# Antibody Fv variants against a KTSC domain-containing protein

The target is a KTSC domain-containing protein from unclassified Mesorhizobium.

Target sequence: MPSTLIRRTEYDPDKRILSVWLVTSGKRYEFEDVPPETFAAFRSAFAKGRYFNSHIRNQFRYRRSDS

Starting Fv, numbered sequentially along each chain: VH: EVQLVQSGAEVKKPGESLKISCKGSGYSFTSYWIGWVRQMPGKGLEWMGIIYPGNSNTRYSPSFQGQVTISADKSISTAYLQWSSLKASDTAMYYCARVKNIFLKYTAYDYWGQGTLVTVSS VL: QSVLTQPPSVSGAPGQRVTISCTGSSSNIGPDQHVHWYQQLPGTAPKLLIYGDDKRASGVPDRFSGSKSGTSASLAITGLQSEDEADYYCQSYDVSLRADVFGGGTKLTVL

A model of the two together, with the target as the first chain:
């Protein structure tokens, strides 16, 4: 289920990049070096916004883009 | 008050190993990235790499990949920079620095250690 | 060979305004990559001066300001004082290198 914080997610398993579109900023954040098991846990999380804040936010280097 | 206190100056010979330390206090050590920066005598700042002590996620500058090891011991709030075999060209000042913890906005280094001078000479 | 290019030196008289440029590329300076500035007084560790392009760190006087346009950033110092004599570095994140990058540094001399 989408969360109130997260509008959309995409994962590239070859590059290990997790993209998250945040509702508040409207921006795409590309988190680098995200293990596939971290993405699987994130996808399966009951509270995706809580999982993001606890396990992804500020724990991976990232780039930001519009859209 | 946030402090990063580094280990003392080192005088070494080429080929010797070395591990220098950076102890953080006054904040939640495992919640902030710690970076390492080299400054060769009379030269500018060079980013070496960074670690998130909370999960040991580590990234190296391409220029330093394979040259050093960055690690942390969160039980004593300490980050480390380590060489297995020093070269004379490793003579420099080494700083550790903490990244501001602002939600997805900035990768600025807001607190710096005092520096550790490493001298490698025959 | 710095990824971010700064002039090696700038100078100004007390009370004057100086600017220090930082030129990069779309991989390290732009709408989504912020520029930060550090002051390094002689014999001391660097100190954060400006972050997020234009925000002053705690305790930094209003006479220091930052800006960004295109793939370049600028640090401006007005009301120049002798204690401003230092080395100044810009820094950003380079998405192609996946690394933080510093400019080569600018020595400011107060005449």
């Amino acid at each position: 289920m989408p969360s109130t914080l997260i509008r959309r997610t995409e994962y590239d398993p070859d590059k290990r990049i997790l993209s998250v579109w945040l509702v508040t900023s409207g921006k795409r954040y590309e988190f680098e070096d995200v293990p596939p098991e971290t993405f699987a846990a994130f996808r399966s999380a009951f509270a995706k916004g809580r999982y993001f804040n606890s396990h992804i936010r500020n724990q991976f280097r990232y780039r930001r883009s519009d859209s | 008050e946030v402090q990063l206190v580094q280990s003392g100056a080192e005088v070494k010979k080429p080929g010797e190993s070395l591990k220098i330390s950076c102890k953080g206090s006054g904040y939640s050590f495992t919640s902030y990235w710690i970076g390492w920066v080299r400054q060769m005598p009379g030269k500018g700042l060079e980013w070496m790499g960074i670690i998130y002590p909370g999960n040991s996620n580590t990234r190296y500058s391409p220029s330093f990949q394979g040259q050093v090891t960055i690690s942390a011991d969160k039980s004593i709030s300490t980050a480390y920079l380590q060489w297995s075999s020093l070269k004379a060209s490793d003579t420099a000042m080494y700083y550790c620095a903490r990244v501001k913890n602002i939600f997805l906005k900035y990768t600025a280094y807001d607190y710096w250690g005092q520096g550790t001078l490493v001298t490698v000479s025959s | 060979q710095s990824v971010l290019t700064q002039p090696p030196s700038v100078s100004g008289a007390p009370g004057q305004r100086v600017t220090i440029s930082c030129t990069g590329s779309s991989s390290n300076i732009g709408p989504d990559q912020h520029v930060h500035w550090y002051q390094q007084l002689p014999g001391t560790a660097p100190k954060l001066l400006i972050y997020g392009d234009d925000k002053r760190a705690s305790g930094v006087p209003d006479r220091f300001s930052g800006s960004k346009s295109g793939t370049s950033a600028s640090l401006a110092i007005t009301g120049l004082q002798s204690e401003d004599e230092a080395d100044y570095y810009c820094q950003s994140y380079d998405v192609s290198l996946r690394a933080d990058v510093f400019g080569g540094g600018t020595k400011l001399t107060v005449l």

All structures and binding effects described here are computed predictions, and none has been measured.

1. The first mutant makes the change light R98E in CDR-L3, where the arginine lies against target E32 and forms a salt bridge with target D33. It is predicted to impair binding, so the starting design remains the running best. The complex cannot be modelled reliably, but replacing a positive charge with a negative one beside two carboxylates probably exchanges attraction for repulsion.

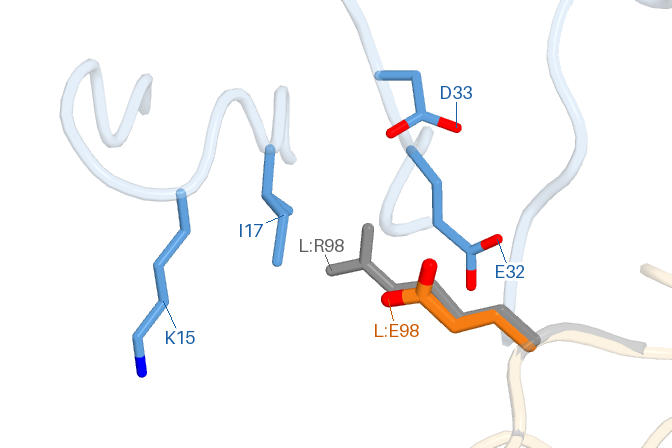
Light R98E overlaid on the earlier pose, with the old side chain gray, the new one orange, and target K15, I17, E32 and D33 blue. In every panel, a dashed line is a polar contact in that particular model; the discussion ignores those that don't recur across predictions.

2. Heavy N55L replaces a CDR-H2 asparagine that hydrogen-bonds to target Q59. The change is expected to reduce affinity and is not kept. No trustworthy pose emerges, although leucine's inability to make a side-chain hydrogen bond is a plausible cause.

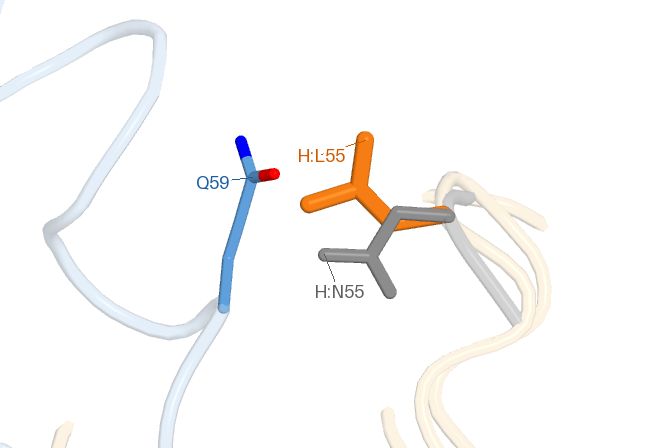
Heavy N55L overlaid on the earlier pose, beside target Q59.

3. In CDR-H3, heavy T107E changes a threonine that only grazes target R61. This is predicted to be advantageous, and the mutant becomes the running best. The glutamate hydrogen-bonds to target Y62 and rests against it, suggesting that the longer side chain reaches a partner threonine cannot. That apparently outweighs the loss of the salt bridge from light D32 to target R64, and the approach of light R98 to the similarly charged target R63.

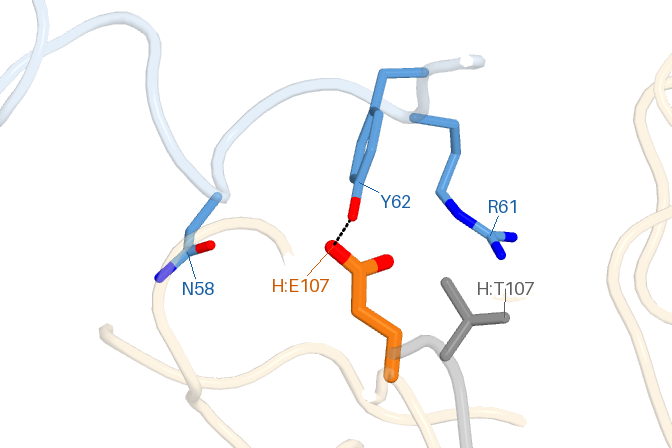
Heavy T107E with target N58, R61 and Y62.

4. Heavy V99L lengthens a CDR-H3 valine that has no persistent contact with the target. It is predicted to improve binding greatly and joins the running best. The leucine itself only brushes target R61, but its surroundings shift. Heavy N101 switches its hydrogen bond from target N58 to Y62, heavy L104 gains a backbone hydrogen bond to target Y29, and heavy K105 settles against target R64. Packing is lost between heavy I50 and target R61, and between heavy F103 and target R57. The benefit is probably indirect, through a better-seated loop.

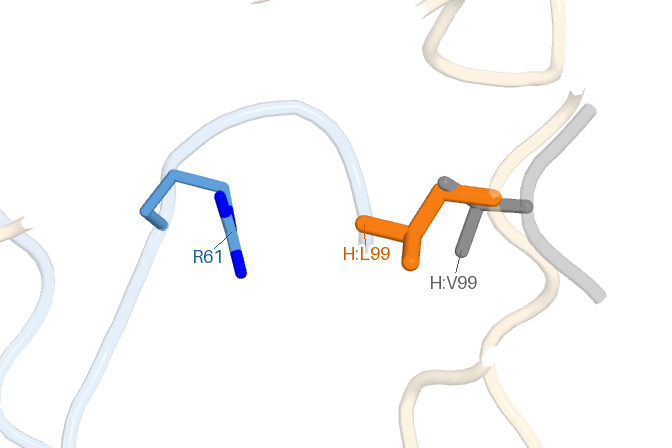
Heavy V99L next to target R61.

5. This mutant combines heavy Y52S and heavy K105E. The CDR-H2 tyrosine lies against target N58 and Q59, and the CDR-H3 lysine against target R64 despite their like charges. Together the changes are predicted to be harmful, and both are dropped. The serine touches and hydrogen-bonds to target Q59, while the glutamate makes a salt bridge with target K27 and a backbone hydrogen bond to target R64. However, light D32 loses its own bridge to target K27, and heavy L104 its bond to target Y29, so the new interactions may merely displace old ones.

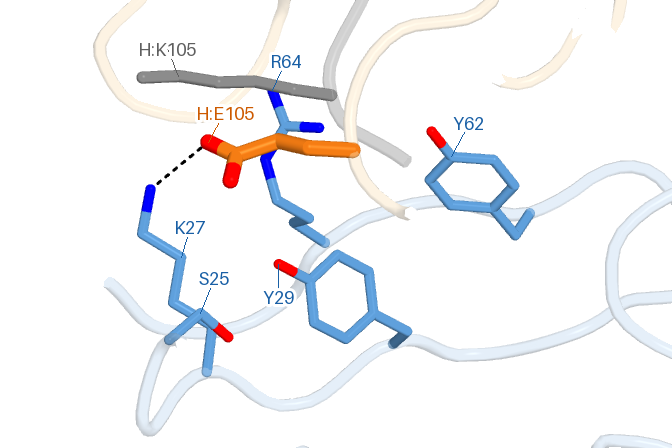
Heavy K105E among target S25, K27, Y29, Y62 and R64.

6. Light R98S puts a small polar residue in place of the arginine that touches target E32 and pairs with target D33. It is predicted to be severely damaging, leaving the running best unchanged. Serine scarcely reaches target E32 and makes no salt bridge, so it seems to lack both the length and the charge for this acidic patch.

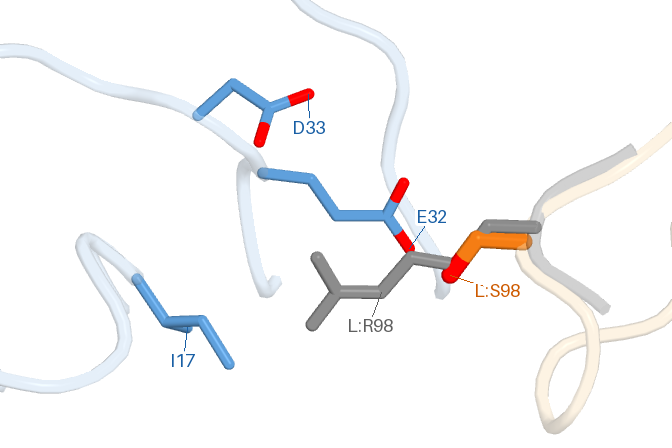
Light R98S with target I17, E32 and D33.

7. Light D32H alters a CDR-L1 aspartate that, in the running best, bridges to target K27 and R64 while sitting near the acidic target D66. The mutant is expected to reduce affinity and is set aside. Histidine contacts target R64, S65 and D66, with hydrogen bonds to R64 and D66, but both salt bridges disappear. Charge pairing appears to be worth more here than the added contacts.

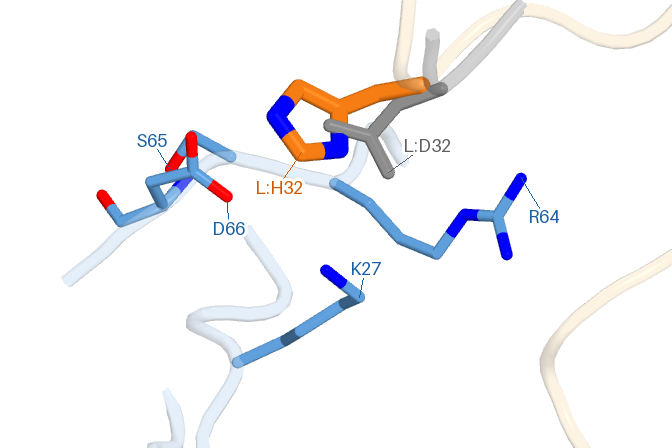
Light D32H alongside target K27, R64, S65 and D66.

8. In CDR-L3, light D100W replaces the aspartate that forms a salt bridge with target R61. This is predicted to impair binding severely and is not carried forward. The model gives no dependable pose, but tryptophan cannot balance the arginine's charge and may also crowd it.

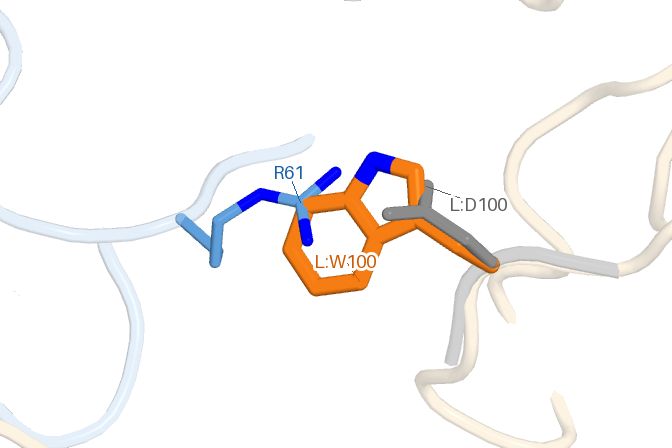
Light D100W overlaid on the earlier pose, near target R61.

9. Heavy L104T changes the CDR-H3 leucine that nestles among target Y29, F52, R57 and Y62. It is predicted to be damaging, so leucine stays. Threonine packs against target Y29 alone, and its backbone bonds to target Y62 instead of Y29. Although heavy F103 picks up contacts with target L22 and Y29, a short polar side chain probably leaves this largely aromatic patch underfilled.

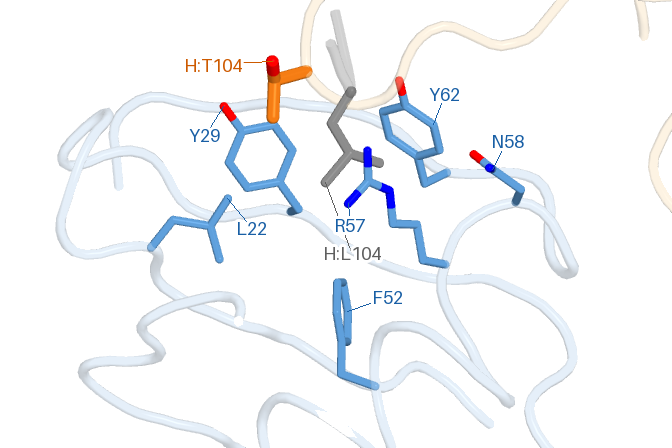
Heavy L104T amid target L22, Y29, F52, R57, N58 and Y62.

10. Heavy F103G and heavy L104M come together, replacing a phenylalanine that only skims target R57 and the same leucine in the aromatic patch. The pair is expected to enhance affinity, and both enter the running best. Glycine makes no lasting contact, while methionine lies against target Y29, F31 and R57, with backbone hydrogen bonds to both Y29 and Y62. A flexible hydrophobic side chain may fit better, and glycine may let the loop adjust, but their contributions cannot be separated.

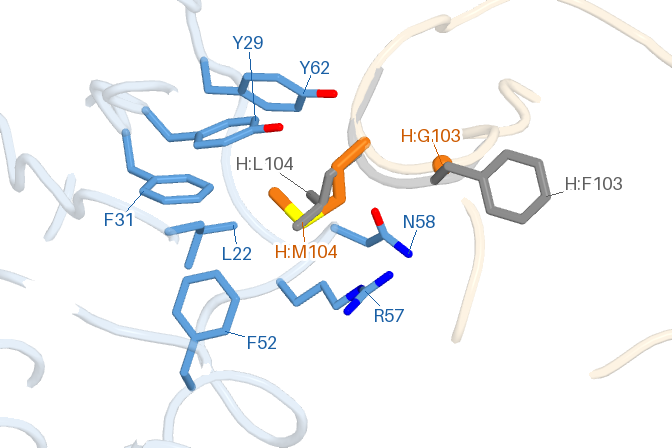
Heavy F103G and L104M with target L22, Y29, F31, F52, R57, N58 and Y62.

11. Heavy W33F is paired with heavy N55W. The CDR-H1 tryptophan covers target Q59, F60 and R61 and hydrogen-bonds to the backbone of target N58, while the asparagine now only grazes target Q59 and F60. The combination is predicted to be very harmful and is discarded. Phenylalanine keeps the packing without the hydrogen bond, and the new tryptophan bonds to target Q59. Heavy N57 loses its bond to the target Q59 backbone, and heavy R59 its salt bridge with target E32. Either change could be disturbing this polar network.

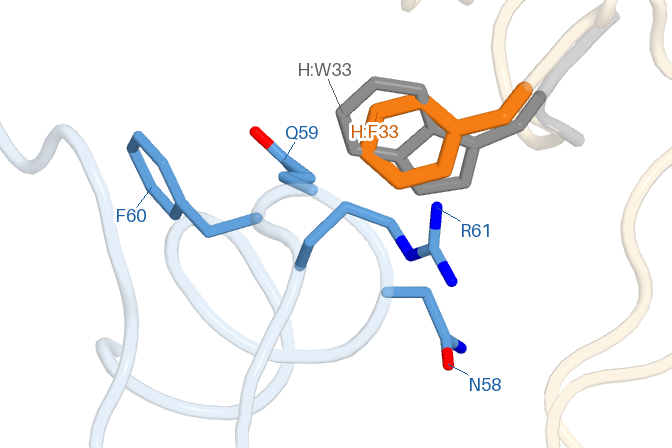
Heavy W33F against target N58, Q59, F60 and R61.

12. Heavy I50Q and heavy R59E both fall in CDR-H2. The isoleucine makes glancing contact with target R61, while the arginine rests on target E32 and R61 and bridges to E32 and D33. This mutant is expected to reduce affinity sharply, and the running best stands. Its pose is uncertain. A glutamate facing the acidic pair is the likelier culprit, though the glutamine may contribute.

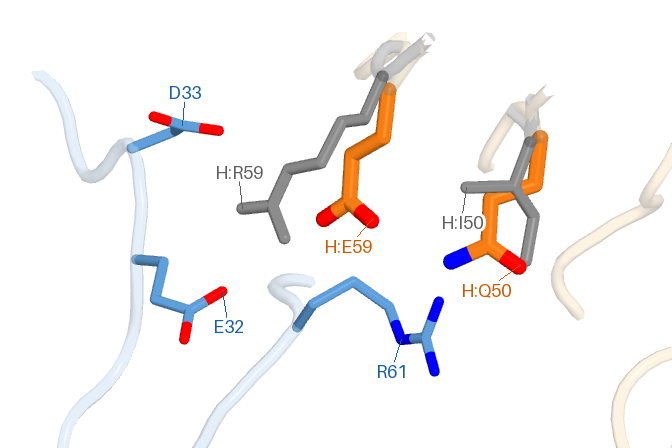
Heavy I50Q and R59E overlaid on the earlier pose, with target E32, D33 and R61.

13. Heavy R59H replaces that same bridging arginine, while heavy K105Q replaces the lysine lying against target R64. The two are predicted to impair binding greatly, and neither is kept. There is no reliable pose to inspect. Histidine, shorter and mostly neutral, would probably not sustain the bridges to target E32 and D33, but its effect is not isolated.

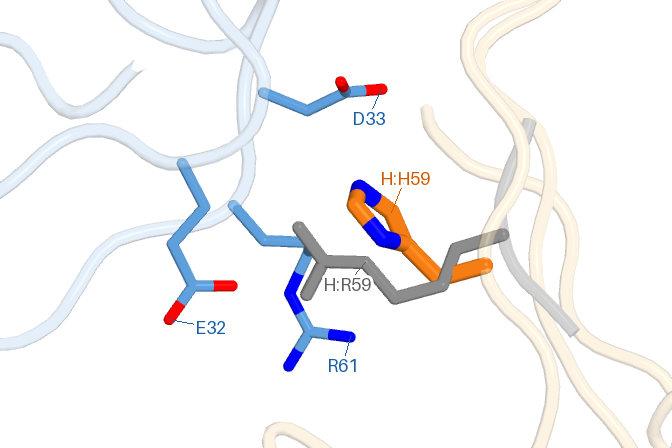
Heavy R59H near target E32, D33 and R61.

14. Heavy L99I substitutes an isomer for the leucine, which by now packs against target R61. The change is predicted to be harmful, so leucine is retained. Isoleucine hardly reaches target R61, although heavy I50 regains contact with it. Since valine and isoleucine both branch at the beta carbon, this position may prefer leucine's more distant branch.

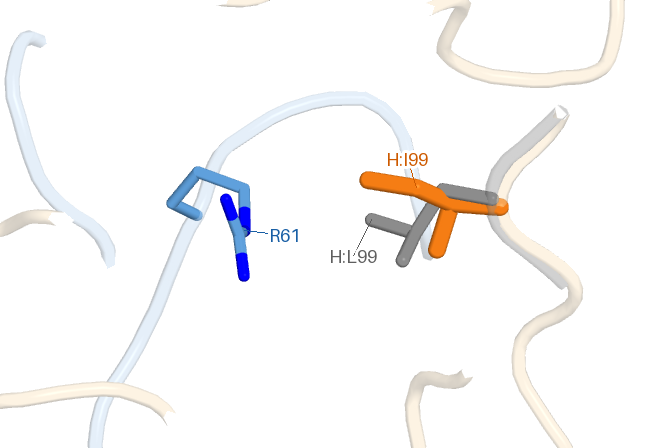
Heavy L99I beside target R61.

15. Heavy R59Y accompanies heavy E107D. The arginine pairs with target E32 and D33, and the glutamate now bridges to target R61 while touching target Y62. The mutant is predicted to be highly damaging and is not adopted. Tyrosine contacts target E32, D33 and R61 and bonds to the backbone of E32 and R61, and aspartate hydrogen-bonds to target Y62. Both positions lose their salt bridges, which probably costs more than a new bridge from light R98 to target E32 repays.

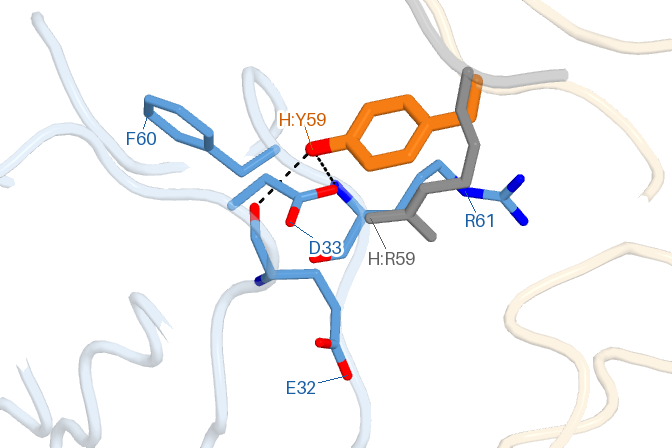
Heavy R59Y with target E32, D33, F60 and R61.

16. Light R98H changes an arginine that at this stage simply lies against target E32. It is expected to reduce affinity substantially, so the arginine remains. Histidine keeps that contact and adds a hydrogen bond to target E32, while heavy R59 loses its packing against target R61. These contacts do not readily explain so large an effect, though less positive charge near the acidic patch may matter.

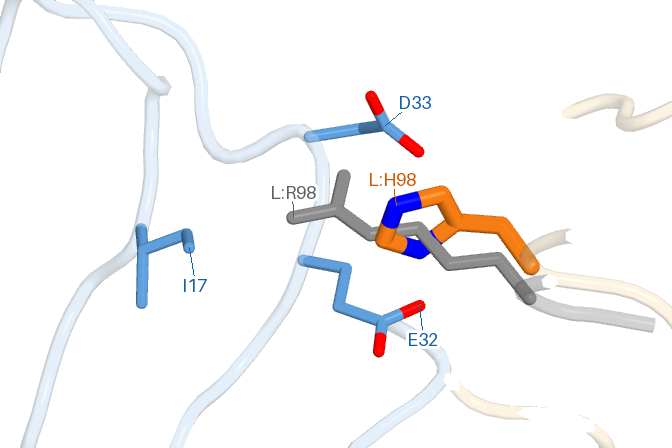
Light R98H beside target I17, E32 and D33.

The best design overall carries heavy V99L, F103G, L104M and T107E. Its interface is modelled with confidence, and it is predicted to bind far better than the start.

Final sequence: VH: EVQLVQSGAEVKKPGESLKISCKGSGYSFTSYWIGWVRQMPGKGLEWMGIIYPGNSNTRYSPSFQGQVTISADKSISTAYLQWSSLKASDTAMYYCARLKNIGMKYEAYDYWGQGTLVTVSS VL: QSVLTQPPSVSGAPGQRVTISCTGSSSNIGPDQHVHWYQQLPGTAPKLLIYGDDKRASGVPDRFSGSKSGTSASLAITGLQSEDEADYYCQSYDVSLRADVFGGGTKLTVL

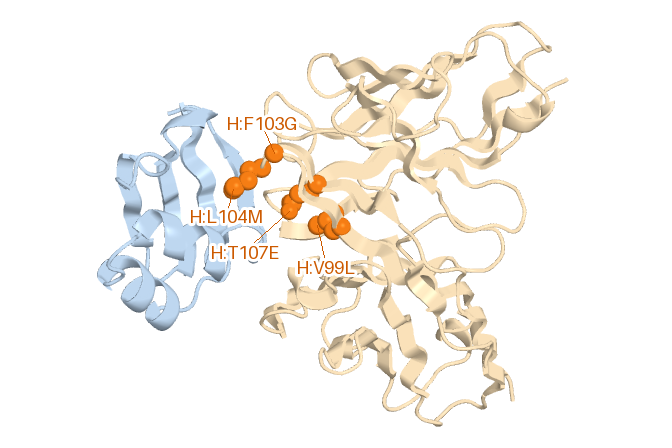
The whole final complex, with the target pale blue, the binder pale orange and the side chains that differ from the start as orange spheres.

The predictions favor a binder that matches this target's charges. Arginines at heavy 59 and light 98 suit the acidic patch at target E32 and D33. Carboxylates suit the basic residues, with light D100 and heavy E107 holding target R61, and light D32 pairing with target K27 and R64.

In CDR-H3, the models prefer leucine to a beta-branched residue at heavy 99, and a long hydrophobic side chain at heavy 104 against target Y29 and its neighbours. The best version tried is methionine together with glycine at heavy 103. Along target N58 to R61, they favor keeping the aromatic heavy W33 and Y52 and the polar heavy N55, N57 and N101, though of these only N55 is changed on its own.

The changes to avoid, on these predictions, are removing or reversing the matched charges, putting a short polar residue at heavy 104, and trading salt bridges for extra hydrogen bonds or packing.